# Shaping a nanobody interface against an ATP-binding protein

The target is an ATP-binding protein from Actinomycetota, and the sequence used here may be one domain of it.

Target sequence: MEVKIGVTDSPRELVFASAQTPAEVEKLVADALSGEPAVLSLTDEKGRRYLVQSARIAYVEIGAADSRRVGFGVVGSEATR

Starting nanobody: QVQLVESGGGLVQAGGSLRLSCTASGYDFRRLRMAWYRQAPGKERELVAAITGGGNTNYADSVKGRFTISRDNTKNTVSLQMDSLKPEDTAVYYCNALLMNSEKGRLEAFWGQGTQVTVSS

Modelled complex:
Amino acid sequence: MEVKIGVTDSPRELVFASAQTPAEVEKLVADALSGEPAVLSLTDEKGRRYLVQSARIAYVEIGAADSRRVGFGVVGSEATR
Amino acid sequence: QVQLVESGGGLVQAGGSLRLSCTASGYDFRRLRMAWYRQAPGKERELVAAITGGGNTNYADSVKGRFTISRDNTKNTVSLQMDSLKPEDTAVYYCNALLMNSEKGRLEAFWGQGTQVTVSS
Repeated sequence: MEVKIGVTDSPRELVFASAQTPAEVEKLVADALSGEPAVLSLTDEKGRRYLVQSARIAYVEIGAADSRRVGFGVVGSEATR
Repeated sequence: QVQLVESGGGLVQAGGSLRLSCTASGYDFRRLRMAWYRQAPGKERELVAAITGGGNTNYADSVKGRFTISRDNTKNTVSLQMDSLKPEDTAVYYCNALLMNSEKGRLEAFWGQGTQVTVSS
């Protein structure tokens, strides 16, 4: 299942295949927004870990197949900017 | 639906201070990551400061040491204390909330109407 993460003040989008279920990823993200973990940690299917400071998360898309970002000023499914 | 109402903007001389406030309703405030963004004319909207429900913060480099974001979970408010203001801080300041929408499998962002901050030299 594909996960995309946007980080504030960064043009780079993190994209990876997660071995976790959508519900597991959703819970980890929700916990990061509430501030319990200072860092969101997600793991891809190869065991690689992706770490994002909770306060720097801009957006997360779970299961998106084809959303690609090019440079600053382009935001996927987030509200208008 | 999250609703955000900003207040506290205005005109101030360089070196002065302002305090912005934003009240959120329509969702469990403790689960919202709150932020302030700003947009000057002709520029892209940029992050100023963010604060998670548990109090973890992030600041833009240009405002570190001068601005302080805080939240009051009992009043459902987030505030931005802006000290040592400079003319380059002139912008419309927007309150922002992020929540995890489990039904859609994505974060949803909500925005206030914006409040003008003008810093004269």

The site on the target includes a helical face from E26 to S34, a short helical turn from S54 to R56, and a strand from A58 to I62. Loop residues T8, D9, G35 and I57 complete it. Both chains are numbered sequentially, without an antibody numbering scheme.

All structures and outcomes here are computed, and none has been checked by experiment. Each step mutates the template, meaning the best design so far, and its mutations carry forward only if the variant ranks higher.

## CDR1 and CDR3

Step 1 makes R33H+L107F, in the binder's CDR1 and CDR3. The starting nanobody has no reliable pose on the target, so neither original residue can be assigned contacts. The variant ranks lower. Its placement is also uncertain, leaving no structural explanation for the result.

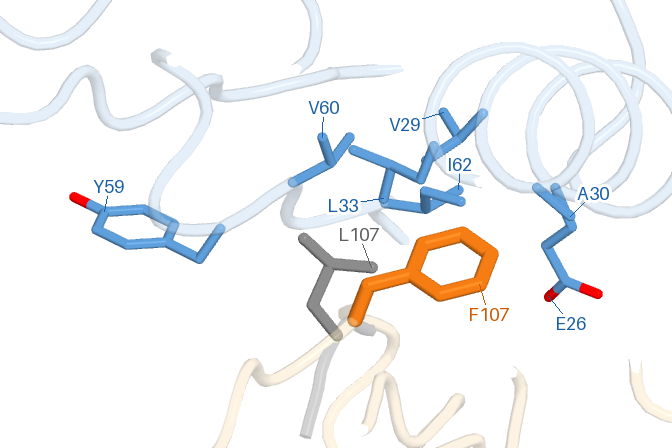
L107F is shown near target V29, L33, Y59 and V60, with the old side chain gray, the new one orange and target residues blue. Throughout, dashed lines are the polar contacts of just the one model drawn; the description keeps to bonds found in a majority of the models.

Step 2 returns to the starting sequence with R33S+K104L, replacing two long, positively charged side chains whose contacts are unknown. The pair is predicted to boost binding greatly, and this variant becomes the template. A defined pose emerges, with binder S33 resting against target L33, while binder L104 makes no consistent contact. Removing the bulky arginine may let CDR1 approach the hydrophobic helix face, although the two mutations cannot be credited separately.

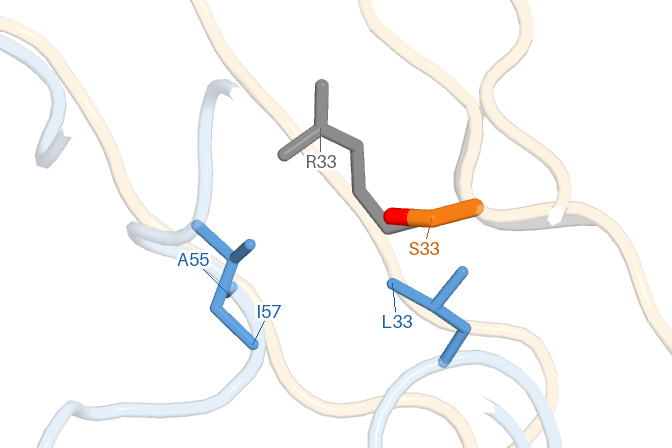
Binder R33S is shown with target L33, A55 and I57.

Step 3 introduces G105W+L107Y. Binder G105 and L107 form backbone hydrogen bonds with target I62 and V60, respectively, and L107 also lies against target L33, Y59 and V60. The predicted effect is strongly negative, and no dependable pose remains. Backbone pairing needs a close approach, which two large aromatic side chains could obstruct.

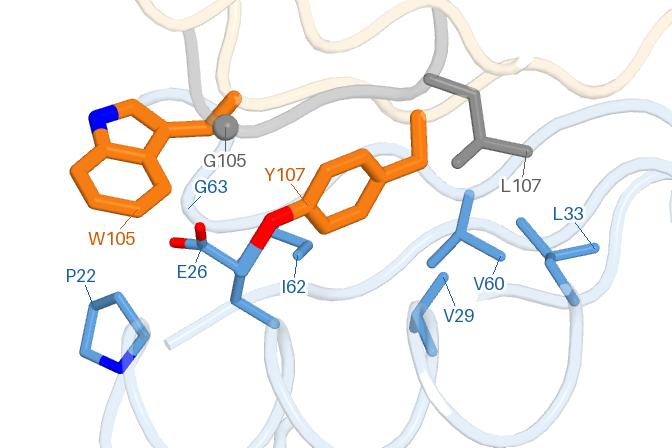
G105W+L107Y appears beside target E26, V29, L33, V60 and I62.

In step 4, S33N+L107Y alters both the serine touching target L33 and the leucine bridging the target's helix and strand. This variant ranks far lower and cannot be placed with confidence. Tyrosine may be too large or too polar for the leucine's hydrophobic surroundings, but the asparagine could also contribute.

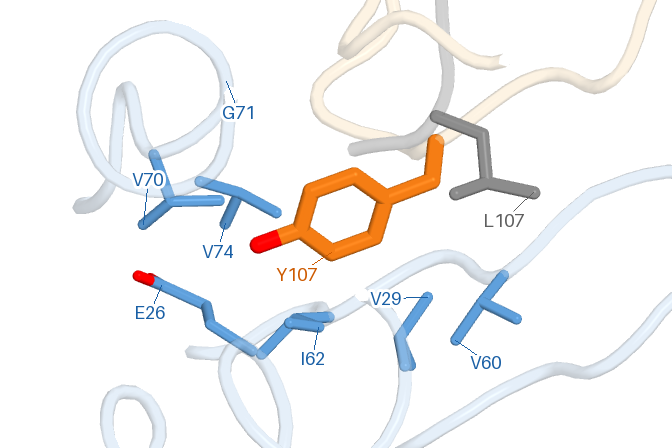
L107Y is drawn with target E26, V29, V60 and I62.

## CDR2 and CDR3 around the target helices

Step 5 brings A50E+N56L to CDR2, where binder A50 grazes target A55 and binder N56 leans on target A38. The change is predicted to destabilize the complex severely, and the binding mode becomes uncertain. A charged glutamate may be hard to accommodate in an alanine's space, while leucine changes both the shape and polarity of position 56.

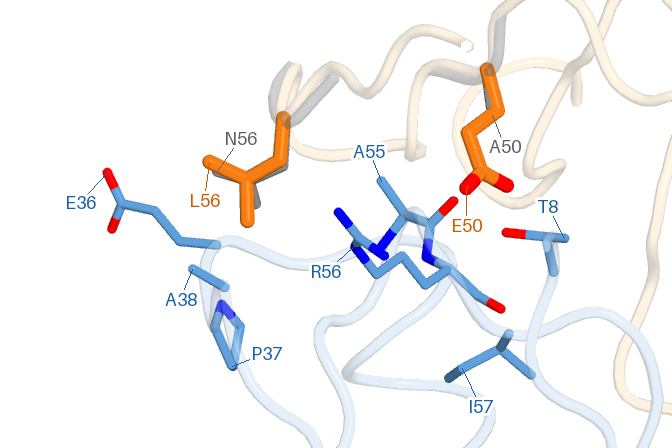
A50E+N56L is overlaid on the template's pose near target T8, A38, A55 and R56.

Step 6 combines G54R+L98P. Binder G54 lightly contacts target S34 and G35, and binder L98 sits against target A58. Predicted binding diminishes sharply, with no clear pose. Either mutation could distort a loop, since arginine lacks glycine's backbone freedom and proline restricts the backbone while removing its amide hydrogen.

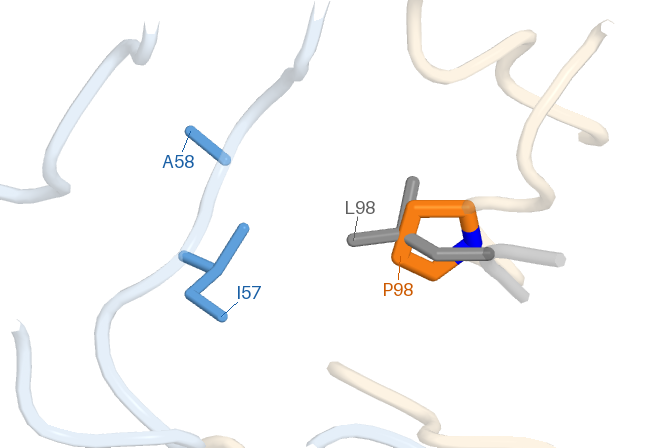
L98P is placed on the template's pose beside target I57 and A58.

Step 7 makes the single mutation M100F, at a CDR3 methionine that lies across target E26, V29 and A30. The variant ranks much lower and has no well-defined placement. Here the loss can be assigned to one position. Both residues are hydrophobic, so shape is the likely issue: flexible methionine can follow a helix surface that a rigid ring may not fit.

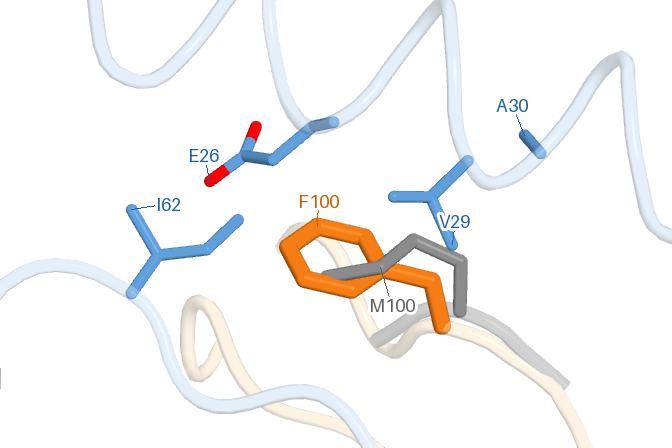
M100F is superimposed on the template's pose with target E26, V29, A30 and I62.

Step 8 makes S33N+T52S. Binder S33 contacts target L33, while binder T52 rests on target S54 and A55. Although chemically modest, the mutations have a large negative predicted effect and leave the pose unresolved. Losing threonine's methyl group may loosen the packing, or asparagine's amide may sit poorly against the target leucine. The latter would also fit step 4.

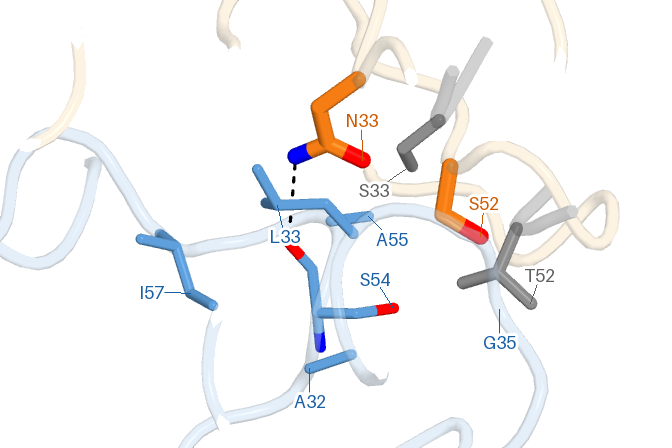
S33N+T52S is shown among target L33, G35, S54, A55 and I57.

Step 9, G54H+G105F, replaces the binder glycine that brushes target S34 and G35 and the one that pairs with the backbone of target I62. Binding is predicted to diminish greatly, and no trustworthy contacts can be assigned. The rings may crowd places where the two backbones run close together.

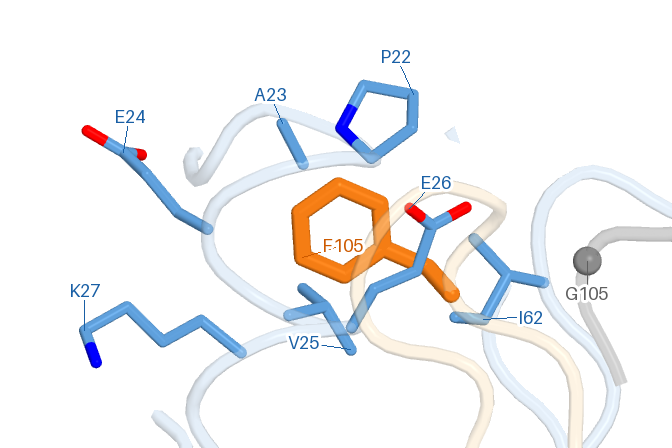
G105F is laid onto the template's pose near target P22, V25, E26 and I62.

## Contacts along the helix face and strand

Step 10 introduces L99K at a CDR3 leucine that only skims target L33. The mutation is predicted to stabilize the complex and joins the template. Lysine makes the same marginal contact, so the contacts do not explain the gain. The position may be exposed enough to suit a charged side chain.

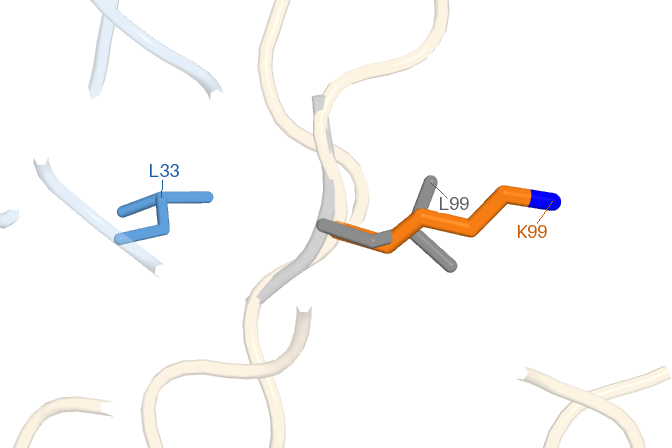
L99K is shown next to target L33.

In step 11, G105A adds a methyl group to the binder residue hydrogen-bonded to target I62. The ranking is essentially unchanged, and the template keeps glycine. Alanine preserves the backbone bond and adds packing against I62, without a net benefit. Glycine is therefore not essential here, and any harm from tryptophan or phenylalanine at this position more likely reflects their bulk.

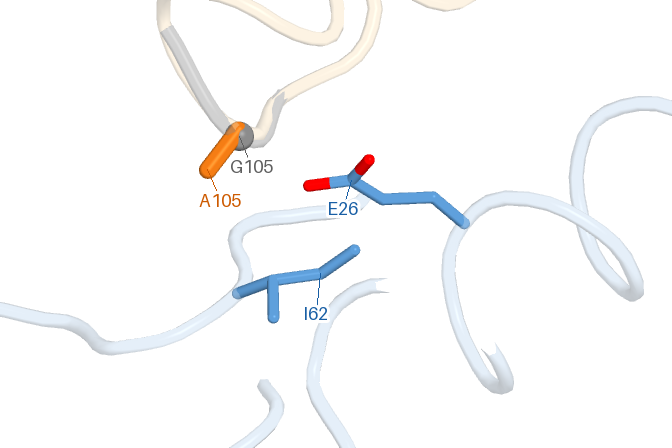
G105A appears with target E26 and I62.

Step 12 makes L32V+N56Q, where binder L32 has a glancing contact with target L33 and binder N56 meets target A38. The variant ranks far below the template and lacks a reliable pose. Valine's branching near the backbone could reshape CDR1. Alternatively, position 56 may have little room for a larger residue, which would also fit step 5.

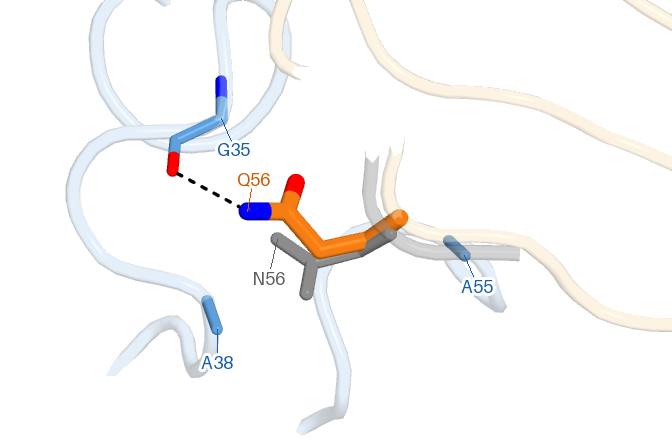
N56Q is drawn beside target G35, A38 and A55.

Step 13 combines G53Y+L107R. Binder G53 forms a backbone hydrogen bond with target L33. Binder L107 bonds to the backbone of target V60 and, in this template, nestles against target V29, L33, Y59 and V60. The pair is predicted to destabilize the complex greatly, leaving its geometry uncertain. Tyrosine may disturb the CDR2 turn, and arginine would bring a charge into a hydrophobic patch.

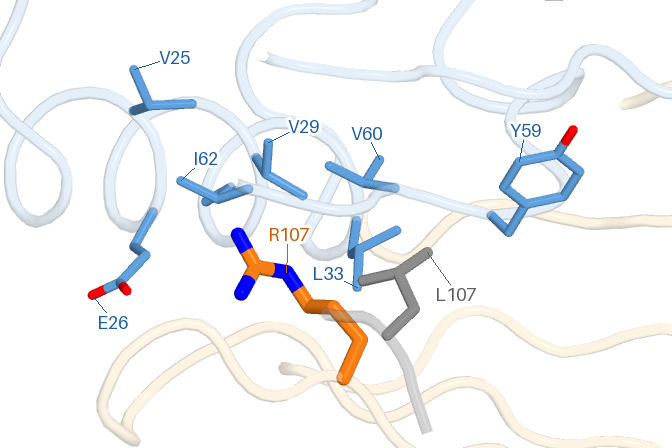
L107R is overlaid on the template's pose among target V29, L33, Y59 and V60.

Step 14, S102K+L107G, changes a binder serine in slight contact with target E26, along with the same helix- and strand-contacting leucine. The predicted effect is strongly negative, and no convincing pose is found. Any attraction between lysine and target E26 may be outweighed by losing the leucine side chain, although lysine could itself be unfavorable.

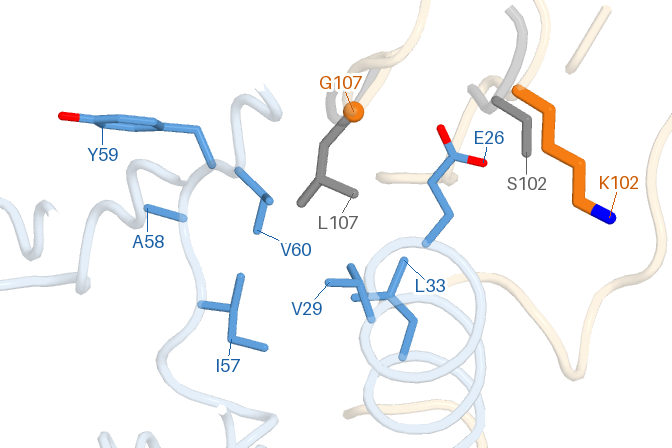
S102K+L107G is set on the template's pose with target E26, V29, L33, Y59 and V60.

## The surface between the helix, turn and strand

Step 15 makes S33L+N56G, at binder residues touching target L33 and A38, respectively. The pair is predicted to boost binding, and both mutations enter the template. Binder L33 now reaches target I57 as well as target L33. Binder G56 gives up the A38 contact and grazes target A55, while binder T52 gains packing against target G35. Leucine plausibly fills a hydrophobic space as glycine lets CDR2 settle, but their separate contributions are unknown.

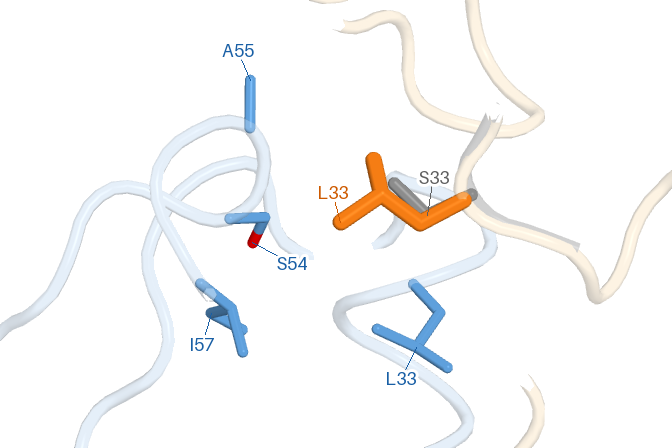
Binder S33L is shown with target L33, S54, A55 and I57.

Step 16 introduces L33I+N58Y. Binder L33 contacts target L33 and I57, while binder N58 hydrogen-bonds to target T8 and lies against target A55 and R56. The variant ranks much lower, with no settled pose. Tyrosine probably cannot reproduce asparagine's short hydrogen-bonding reach, and isoleucine's different branching may also spoil the fit.

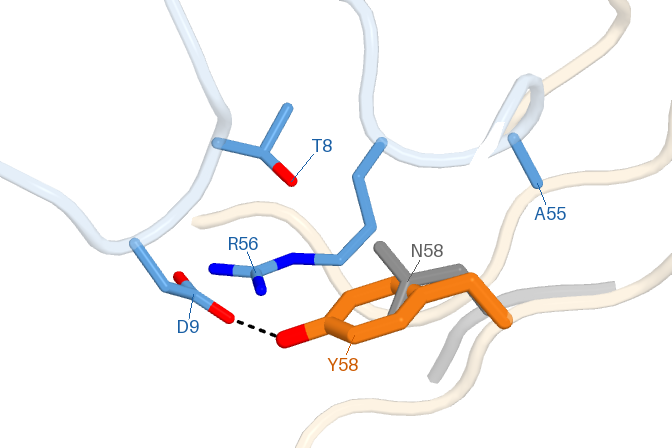
N58Y appears near target T8, D9, A55 and R56.

Step 17 makes L98F+L107P. Binder L98 rests on target A58, and binder L107 contacts target L33, Y59 and V60, with a backbone bond to V60. The mutations are predicted to diminish binding sharply, and the nanobody can no longer be placed reliably. Proline cannot donate a backbone hydrogen bond and may disrupt strand pairing, while phenylalanine may crowd target A58.

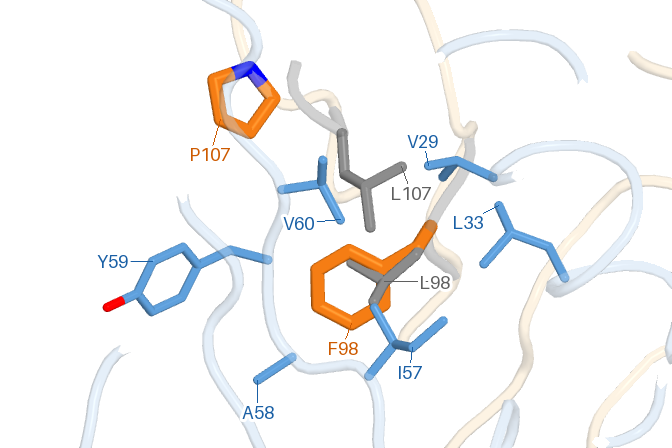
L98F+L107P is superimposed on the template's pose near target L33, A58, Y59 and V60.

## The whole interface

The best design is the template from step 15. It carries R33L+N56G+L99K+K104L relative to the start, ranks far higher, and has a confidently predicted interface.

Final sequence: QVQLVESGGGLVQAGGSLRLSCTASGYDFRRLLMAWYRQAPGKERELVAAITGGGGTNYADSVKGRFTISRDNTKNTVSLQMDSLKPEDTAVYYCNALKMNSELGRLEAFWGQGTQVTVSS

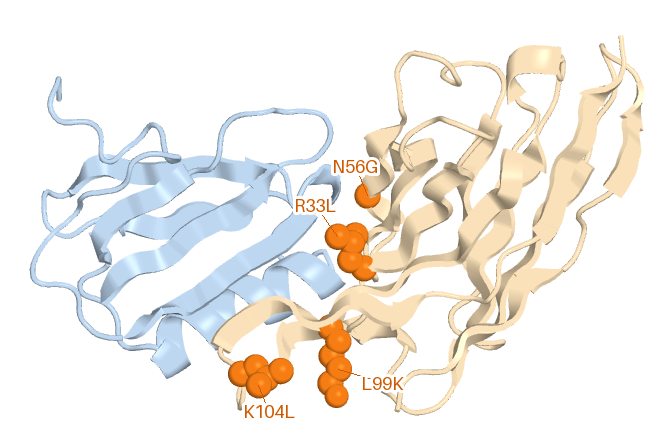
The final complex shows the target in pale blue and the binder in pale orange, with side chains that differ from the start as orange spheres.

The predictions favor a binder that covers the hydrophobic surface around target L33 with aliphatic side chains. Leucine at binder position 33 meets target L33 and I57, binder L107 spans target L33, Y59 and V60, and binder L98 covers target A58. Flexible binder M100 follows the helix at target E26, V29 and A30, where phenylalanine is strongly disfavored.

Around this core, the models favor small residues and close hydrogen bonding. Binder G53 and G54 bond to the backbone of target L33 and S34, while binder G105 and L107 pair with target I62 and V60. Binder N58 and S102 hydrogen-bond to target T8 and E26, respectively. Binder T52 adds packing at target G35, S54 and A55, as does framework L47 at target T8. On the binder, alanine is tolerated at 105, lysine is preferred to leucine at 99, and glycine at 56 is favored together with leucine at 33.

The predictions argue against bulky residues at binder positions 53, 54 and 105, proline along the strand contact, and replacing L107. These cautions come from paired mutations, so they are less certain for any one position than the preference for methionine over phenylalanine at 100.